User: The target is Late endosomal/lysosomal adaptor and MAPK and MTOR activator 5, from Caenorhabditis.

Target sequence: MESKLEQNVTAMMSSTGASGITVADSEGVRLHSAGKITDMANVGSLMIADAKNMFPKGTRNKKNSYPIVTLHSSDGSKTTVANKHGETVSIHFQK

Starting nanobody: QVQLVESGGGSVQAGGSLRLSCAASGVVSSINIMGWFRQAPGKQREFVAAINVGDGNTYYADSVKGRFTITRDNAKNTMYLQMDSLKPEDTAVYYCNATIQLSYNQLDVYWGQGTQVTVSS

Predicted structure:
Amino acid sequence: MESKLEQNVTAMMSSTGASGITVADSEGVRLHSAGKITDMANVGSLMIADAKNMFPKGTRNKKNSYPIVTLHSSDGSKTTVANKHGETVSIHFQK
Amino acid sequence: QVQLVESGGGSVQAGGSLRLSCAASGVVSSINIMGWFRQAPGKQREFVAAINVGDGNTYYADSVKGRFTITRDNAKNTMYLQMDSLKPEDTAVYYCNATIQLSYNQLDVYWGQGTQVTVSS
Repeated sequence: MESKLEQNVTAMMSSTGASGITVADSEGVRLHSAGKITDMANVGSLMIADAKNMFPKGTRNKKNSYPIVTLHSSDGSKTTVANKHGETVSIHFQK
Repeated sequence: QVQLVESGGGSVQAGGSLRLSCAASGVVSSINIMGWFRQAPGKQREFVAAINVGDGNTYYADSVKGRFTITRDNAKNTMYLQMDSLKPEDTAVYYCNATIQLSYNQLDVYWGQGTQVTVSS
């Protein structure tokens, strides 16, 4: 049987039509991936970690809530990255 | 919809200087922060410097403080990175980015294609 994580990623791929999905732990170690793997998941994790330094005001988030970051690459693709309970989930859409 | 074009990369001897430019076009009035990241072969992309468009505050990675200076020309929507006292470990592809805060917990980040900087000993 697939793990719960694998089942959730498979469902997300089917429902969203994403080109790829990556899940990583709090240290950036990949726990699971499906579809196309891109470097943008790691970049998204960096942007989430640095967001507080770059936006010291203007957010209403509590200390344990991080922004959802959409990365727009020069080739027209995009990757949406979120942190959920110490895990980073990225969803990649090819142009 | 923001497009970013980096320029100014190249090769230089250790101890030398380079100035990178990042020209922004499109819906530039919404940009909150512009910045530079870099990626050396086999390494993660790392933060270098950023500037807040609204208040002009600047931020630097420890490894570049005192050597790199980020500035912005508001009229041209162009950001610059002056890199002095360059070291071989500064060799990387340098990427500019622009960040738009869409809401309290949503960010859009736009990336350029990158420009190569090579510092030889």

Expert: Every structure and binding outcome here is a prediction, with no experimental measurement behind it.

User: What does Tyr104Ser do in the binder's CDR3?

Expert: Predicted affinity stays about level. Tyr104 only grazes the target loop at Thr59, Arg60 and Asn61, and serine is similarly peripheral beside Gly58, Thr59 and Asn61. The ring seems to contribute little, and the starting nanobody remains the current lead.

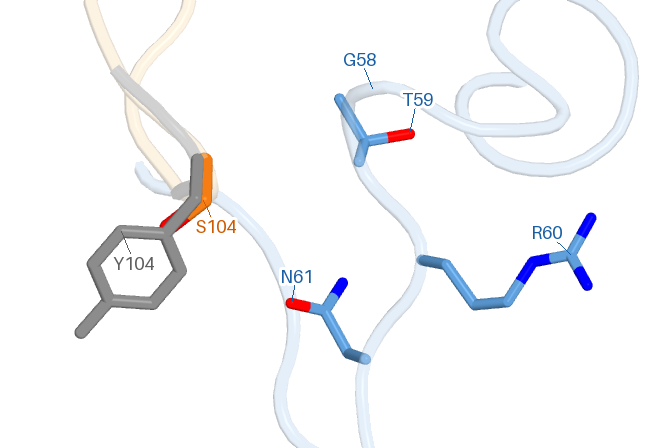
Tyr104Ser near target Gly58, Thr59, Arg60 and Asn61, with the old side chain gray, the new one orange and target residues blue. These views use one predicted model apiece and draw its polar contacts as dashes; the discussion ignores those that don't recur across predictions.

User: And Asn32Ile, in CDR1?

Expert: There is no real change in predicted affinity. Both side chains just brush target Phe55, so the added hydrophobic surface probably has little to bury against. The swap is not kept.

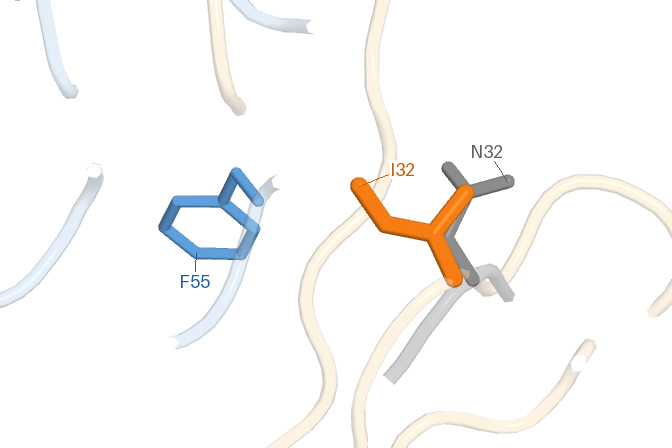
Asn32Ile beside target Phe55.

User: What about the CDR3 double mutant Tyr104Leu/Tyr110Ala?

Expert: Predicted affinity falls sharply, and the pair is dropped. In the current lead, Tyr104 skims the target loop around Arg60, while Tyr110 rests against target His72. The mutant cannot be placed reliably on the target, so its contacts are unknown. Losing the ring beside His72 is a plausible cost, but the two swaps cannot be judged separately.

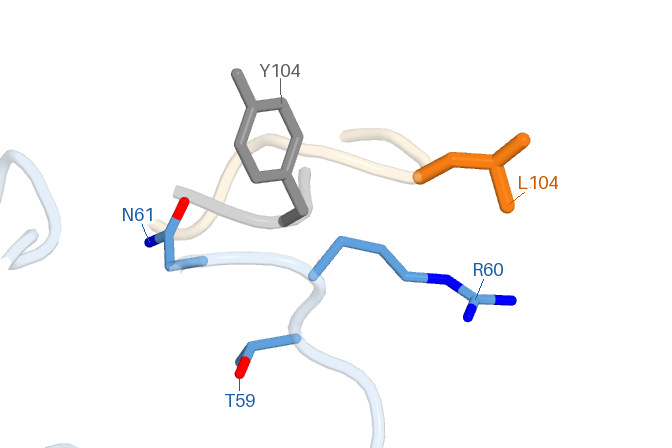
Tyr104Leu, with the mutant laid onto the earlier design's pose, near target Thr59, Arg60 and Asn61.

User: How does Ile33Phe fare in CDR1?

Expert: It leaves predicted affinity about where it was. Isoleucine already lies against target Met54 and Phe55, and phenylalanine covers the same hydrophobic pair. The larger side chain fits without finding a new partner, so Ile33 stays.

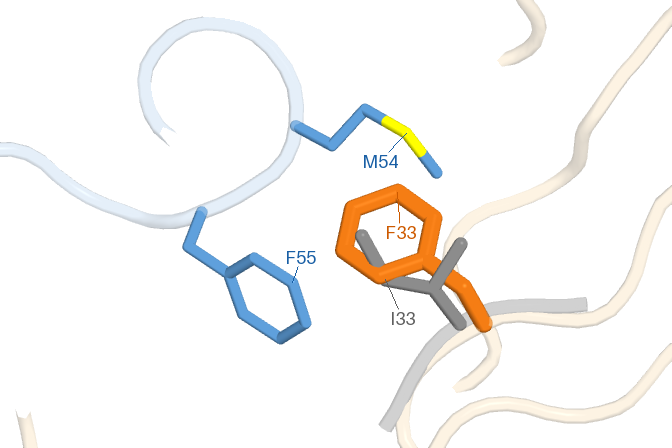
Ile33Phe with target Met54 and Phe55.

User: What happens with Asn32Tyr?

Expert: Predicted affinity holds steady, so the current lead stands. Tyrosine settles against target Phe55, which asparagine hardly reaches. Aromatic rings often pair well, but this extra contact brings no evident benefit.

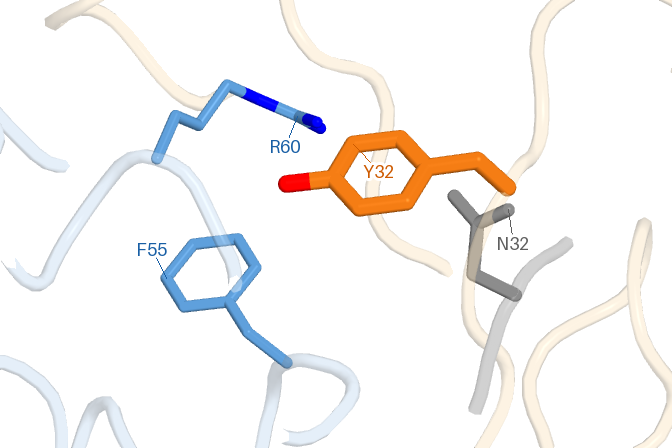
Asn32Tyr with target Phe55 and Arg60.

User: And Tyr59Arg, in the binder's CDR2?

Expert: Predicted affinity rises, and this mutant becomes the current lead. Tyrosine makes only glancing contact with target Asn53. Arginine lies against that residue and forms a salt bridge with target Asp50, although binder Phe47 loses contact with target Met54. A long, flexible, positively charged side chain appears to suit this polar patch.

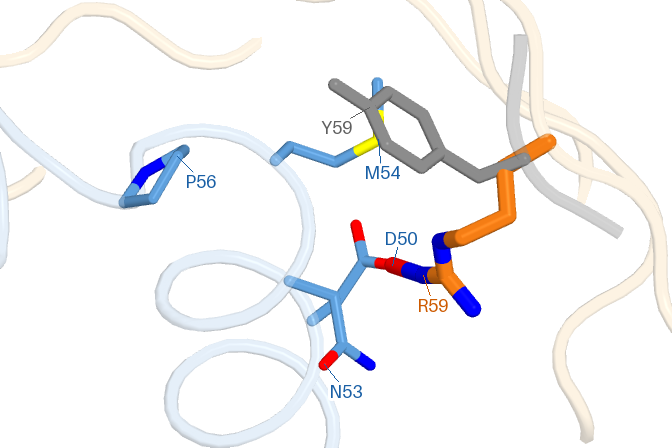
Tyr59Arg with target Asp50, Asn53, Met54 and Pro56.

User: With Arg59 in place, what does Leu107Ile do in CDR3?

Expert: Predicted affinity is essentially unchanged. Leucine touches target Phe55, Pro67 and Val69, and isoleucine keeps Phe55 and Pro67. Both form backbone hydrogen bonds with Ile68 and Thr70 on a target strand, which may explain why the different branching is tolerated. Leu107 is retained.

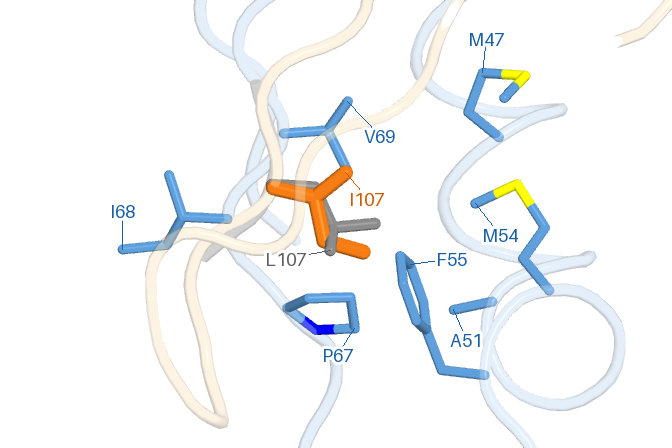
Leu107Ile amid target residues including Phe55, Pro67, Ile68 and Val69.

User: What about Asn52Lys in CDR2?

Expert: This swap is neutral for predicted affinity and is not carried forward. Neither residue keeps a steady contact with the target, so the new positive charge has no apparent partner.

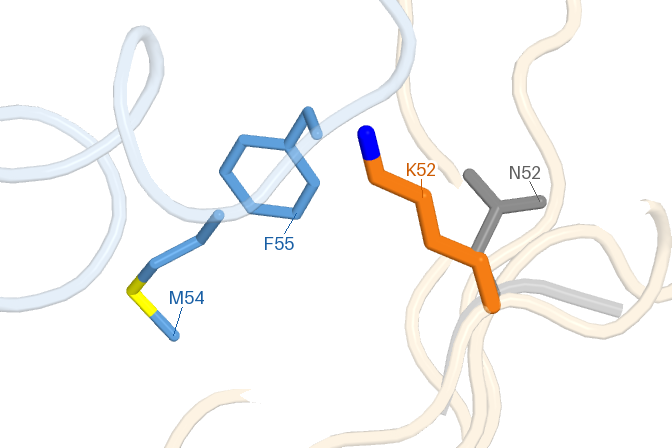
Asn52Lys with target Met54 and Phe55.

User: How does Tyr110Arg in CDR3 compare?

Expert: Predicted affinity falls, so Tyr110 stays. Arginine still lies against target His72, but neighbouring binder Asp108 no longer nestles against that histidine. New framework contacts do not compensate: binder Phe37 meets target Val43, binder Gln44 meets target Asn42, and binder Gln39 hydrogen-bonds to target Asp39. The tyrosine ring may support the arrangement around His72 better than a flexible, charged chain.

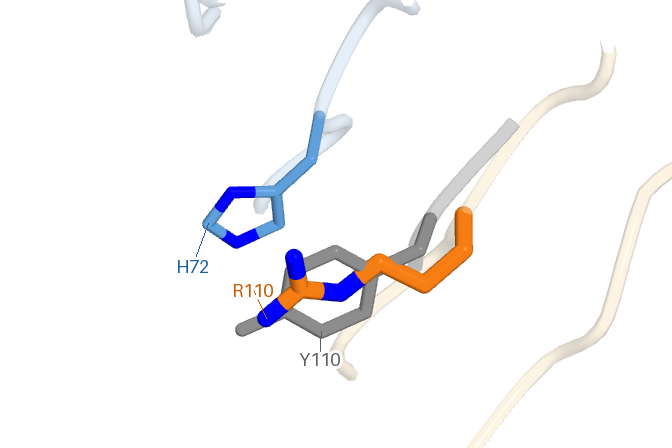
Tyr110Arg beside target His72.

User: What comes of Tyr104Gly?

Expert: A rise in predicted affinity makes this the current lead, carrying Gly104 along with Arg59. Neither tyrosine nor glycine has a lasting target contact in this background. Next door, however, binder Asn105 gains a hydrogen bond to the backbone of target Tyr66 and contact with target Pro67. Since serine made no difference in the starting design, the benefit may come from backbone angles that glycine adopts more easily, rather than simply from removing bulk.

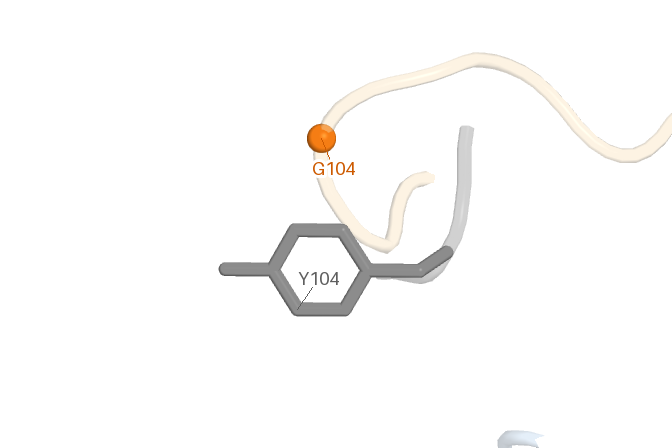
Tyr104Gly, with the old binder laid onto the new pose and no target residue close enough to draw.

User: And Asn52Asp/Leu107Asn together?

Expert: Predicted affinity rises, and both swaps join the current lead. Binder Asn52 has a faint contact with target Met54, while aspartate has no steady partner. At 107, asparagine gives up leucine's contacts with target Pro67 and Val69 but keeps Phe55 and the backbone pairing with Ile68 and Thr70. Its side chain also hydrogen-bonds to the Ile68 backbone.

The surrounding interface shifts too. Binder Asn32 and Ile33 reach target Pro56, and binder Phe37 meets target Met54. Meanwhile, binder Asn32 and Gln101 leave target Phe55, and binder Arg59 loses its salt bridge to target Asp50. The gain may reflect this overall reseating, and neither swap can take the credit alone.

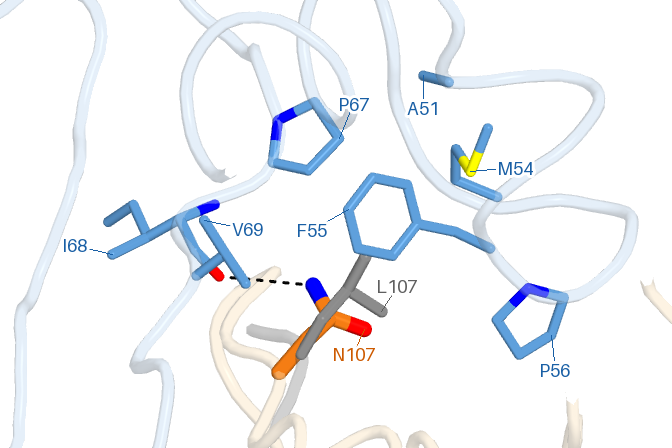
Leu107Asn amid target residues including Phe55, Pro56, Pro67, Ile68 and Val69.

User: What does Val109Leu do in CDR3?

Expert: It brings a large fall in predicted affinity, and Val109 is kept. Leucine preserves valine's contacts with target Met47 and Leu71 and its backbone bonds to Thr70 and His72, and it also reaches Val69. But binder Trp111, while gaining contact with target Met47, loses its backbone bond to His72. Hydrogen bonds from binder Gln101 to target Thr59 and from binder Asn105 to the target Arg60 backbone also disappear. The extra carbon probably crowds a snug site and displaces the neighbouring segments.

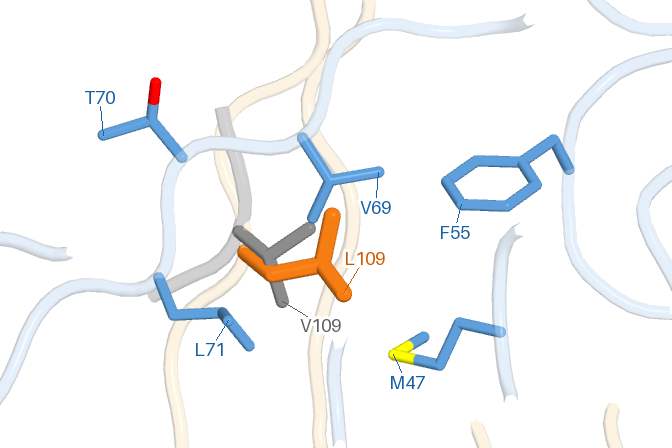
Val109Leu with target Met47, Phe55, Val69, Thr70 and Leu71.

User: What if Asn32Ile is made in this background?

Expert: This time predicted affinity falls steeply, so the swap is rejected. Binder Asn32 now sits against target Pro56, which isoleucine only grazes. Binder Asp52 picks up contact with Pro56, but binder Gln101 loses both that proline and its hydrogen bond to target Thr59. The bond from binder Asn105 to target Arg60 goes as well. A swap that was harmless earlier seems costly once the position helps seat the binder against this loop.

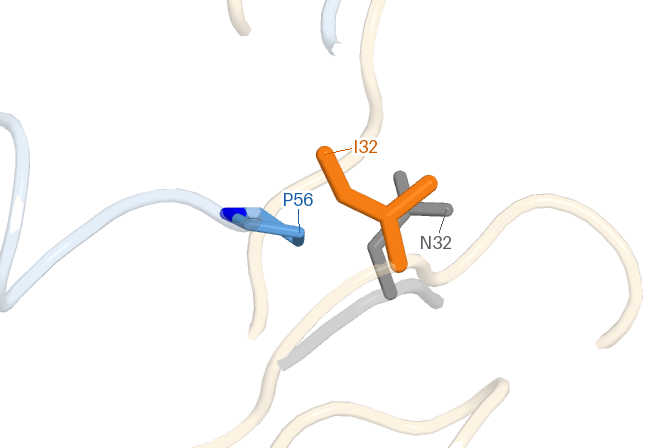
Asn32Ile beside target Pro56.

User: How about Gln101Ile in CDR3?

Expert: Predicted affinity falls a long way, and the current lead is unchanged. Glutamine lies against target Pro56 and hydrogen-bonds to target Thr59. Isoleucine touches Thr59, but its side chain cannot form that bond. Binder Asn32 also loses Pro56, and binder Asn105 loses its bond to target Arg60, suggesting that the glutamine amide helps hold a wider network together.

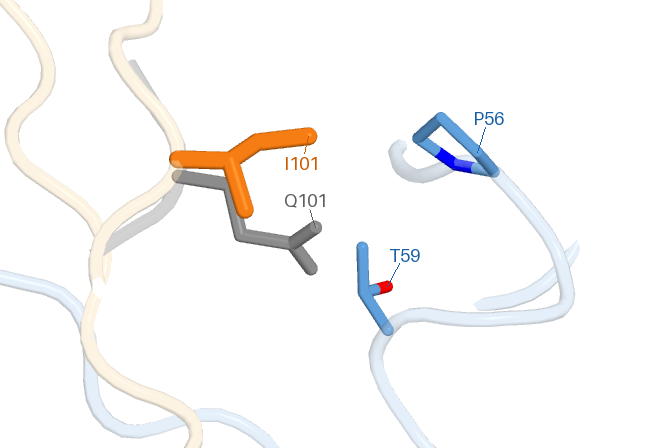
Gln101Ile with target Pro56 and Thr59.

User: And Arg59Gly in the binder?

Expert: The fall in predicted affinity is large, so Arg59 stays. In the current lead, arginine rests against target Asn53 and hydrogen-bonds to its backbone, whereas glycine scarcely reaches it. Binder Ile33, Phe47 and Ala50 find new contacts, but binder Gln44, Asn105 and Trp111 lose their respective links to target Asn42, the Arg60 backbone and Leu71. Arginine's reach and hydrogen bonding appear to matter even without the salt bridge.

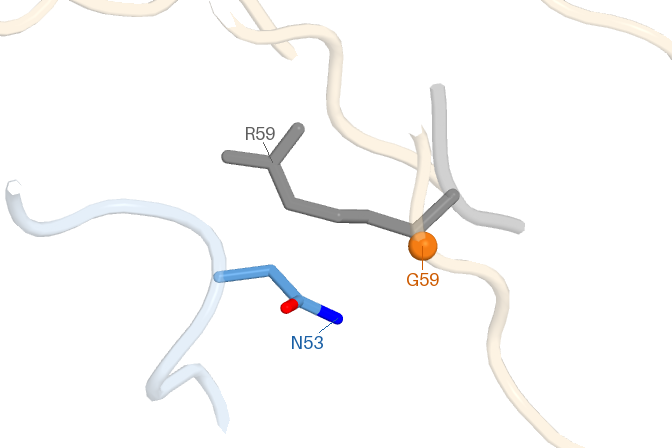
Arg59Gly beside target Asn53.

User: What happens with Asn107Trp/Val109Leu?

Expert: Predicted affinity falls heavily, and neither swap is kept. Tryptophan spreads over target Phe55, Pro56 and Thr59 but lacks asparagine's side-chain bond to target Ile68. Leu109 keeps target Met47 and trades Leu71 for Val69. Backbone pairing survives at both positions, yet binder Asn32 and Gln101 lose target Pro56. Val109Leu is very costly alone, so all that can be said of tryptophan is that it offers no rescue.

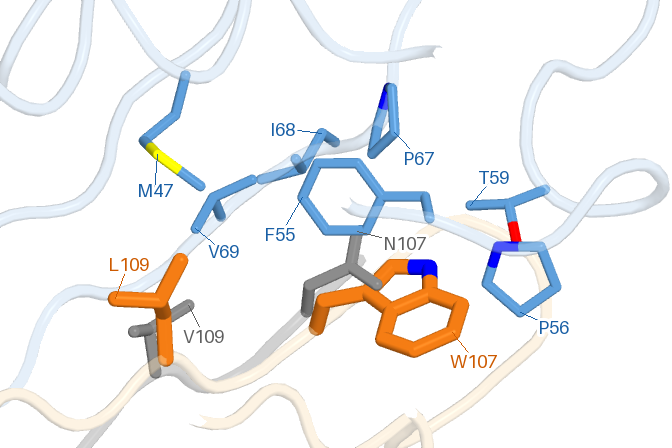
Asn107Trp/Val109Leu amid target residues including Met47, Phe55, Pro56, Thr59 and Val69.

User: How does Gln106Phe/Asn107Ile fare?

Expert: Predicted affinity hardly moves, and the current lead stands. Phenylalanine lies against target Ile68, as glutamine does. Ile107 lacks the side-chain hydrogen bond to Ile68 but keeps the backbone pairing and target Phe55, and it adds target Thr59, Pro67 and Val69. Binder Gln44 loses target Asn42. Added hydrophobic contact may offset the missing bond, although one swap could be masking the other.

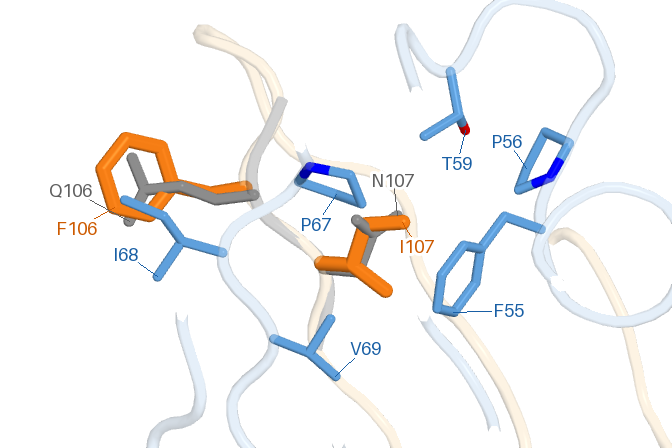
Gln106Phe/Asn107Ile with target Phe55, Pro56, Thr59, Pro67, Ile68 and Val69.

User: And Arg59Tyr/Asn107Leu?

Expert: Restoring these starting residues makes predicted affinity fall sharply, so the pair is discarded. Tyrosine only brushes target Asn53 and loses arginine's bond to its backbone. Leucine regains target Pro67 and Val69 but gives up the side-chain bond to Ile68. Binder Asn105 gains a hydrogen bond to target Ser65 while losing the one to Arg60. Binder Gln101 loses its bond to target Thr59, and binder Gln106 leaves target Ile68. The result fits the earlier preference for arginine, but does not isolate either swap.

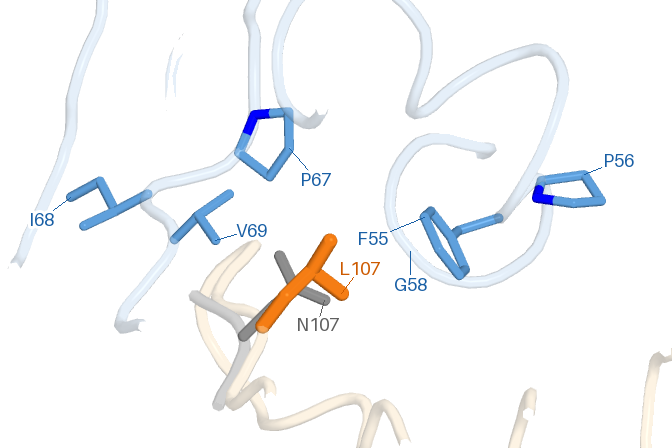
Asn107Leu amid target residues including Phe55, Pro67, Ile68 and Val69.

User: Which design comes out best overall?

Expert: The best is Asn52Asp/Tyr59Arg/Tyr104Gly/Leu107Asn, with a confidently modelled interface and a predicted affinity far above the starting nanobody's.

Final sequence: QVQLVESGGGSVQAGGSLRLSCAASGVVSSINIMGWFRQAPGKQREFVAAIDVGDGNTRYADSVKGRFTITRDNAKNTMYLQMDSLKPEDTAVYYCNATIQLSGNQNDVYWGQGTQVTVSS

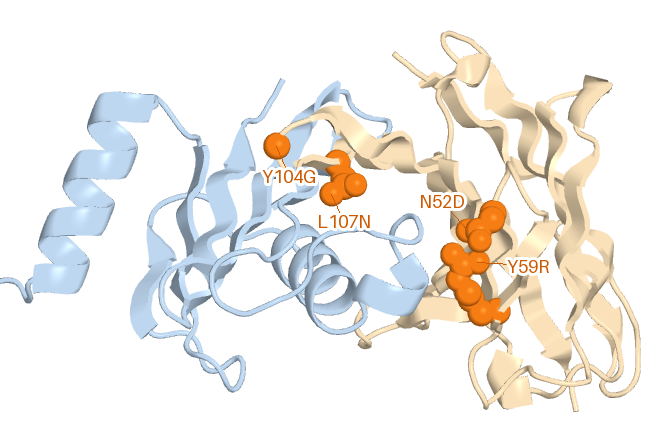
The whole final complex, with the target pale blue, the binder pale orange and side chains that differ from the start as orange spheres.

User: What does this target want from a binder?

Expert: The predictions favor a binder strand that pairs with the target's own, through the backbones of binder Asn105, Asn107, Val109 and Trp111 and target Ile68, Thr70 and His72. Along the binder strand, they prefer compact valine at 109 and aromatic tyrosine at 110, which joins Asp108 against target His72. Binder position 107 is more permissive, with asparagine in the best design and isoleucine tolerated alongside Phe106. Glycine is favored at 104, probably because it lets Asn105 approach the target.

Around that strand, binder Asn32 and Gln101 meet target Pro56, with the glutamine also hydrogen-bonding to target Thr59. Binder position 59 does best with arginine, a long hydrogen-bond donor that reaches target Asn53. Hydrophobic binder residues Ile33, Phe37 and Phe47 cover the target's Met54 and Phe55 patch, while binder Trp111 lies against target Met40, Val43 and Leu71.

In the binder, the predictions argue against leucine at 109, arginine at 110, glycine or tyrosine at 59, and isoleucine at 32 or 101 once those positions engage target Pro56. They favor preserving the hydrogen-bond network over simply adding contacts, and a swap tolerated in one background deserves a fresh look when the interface shifts.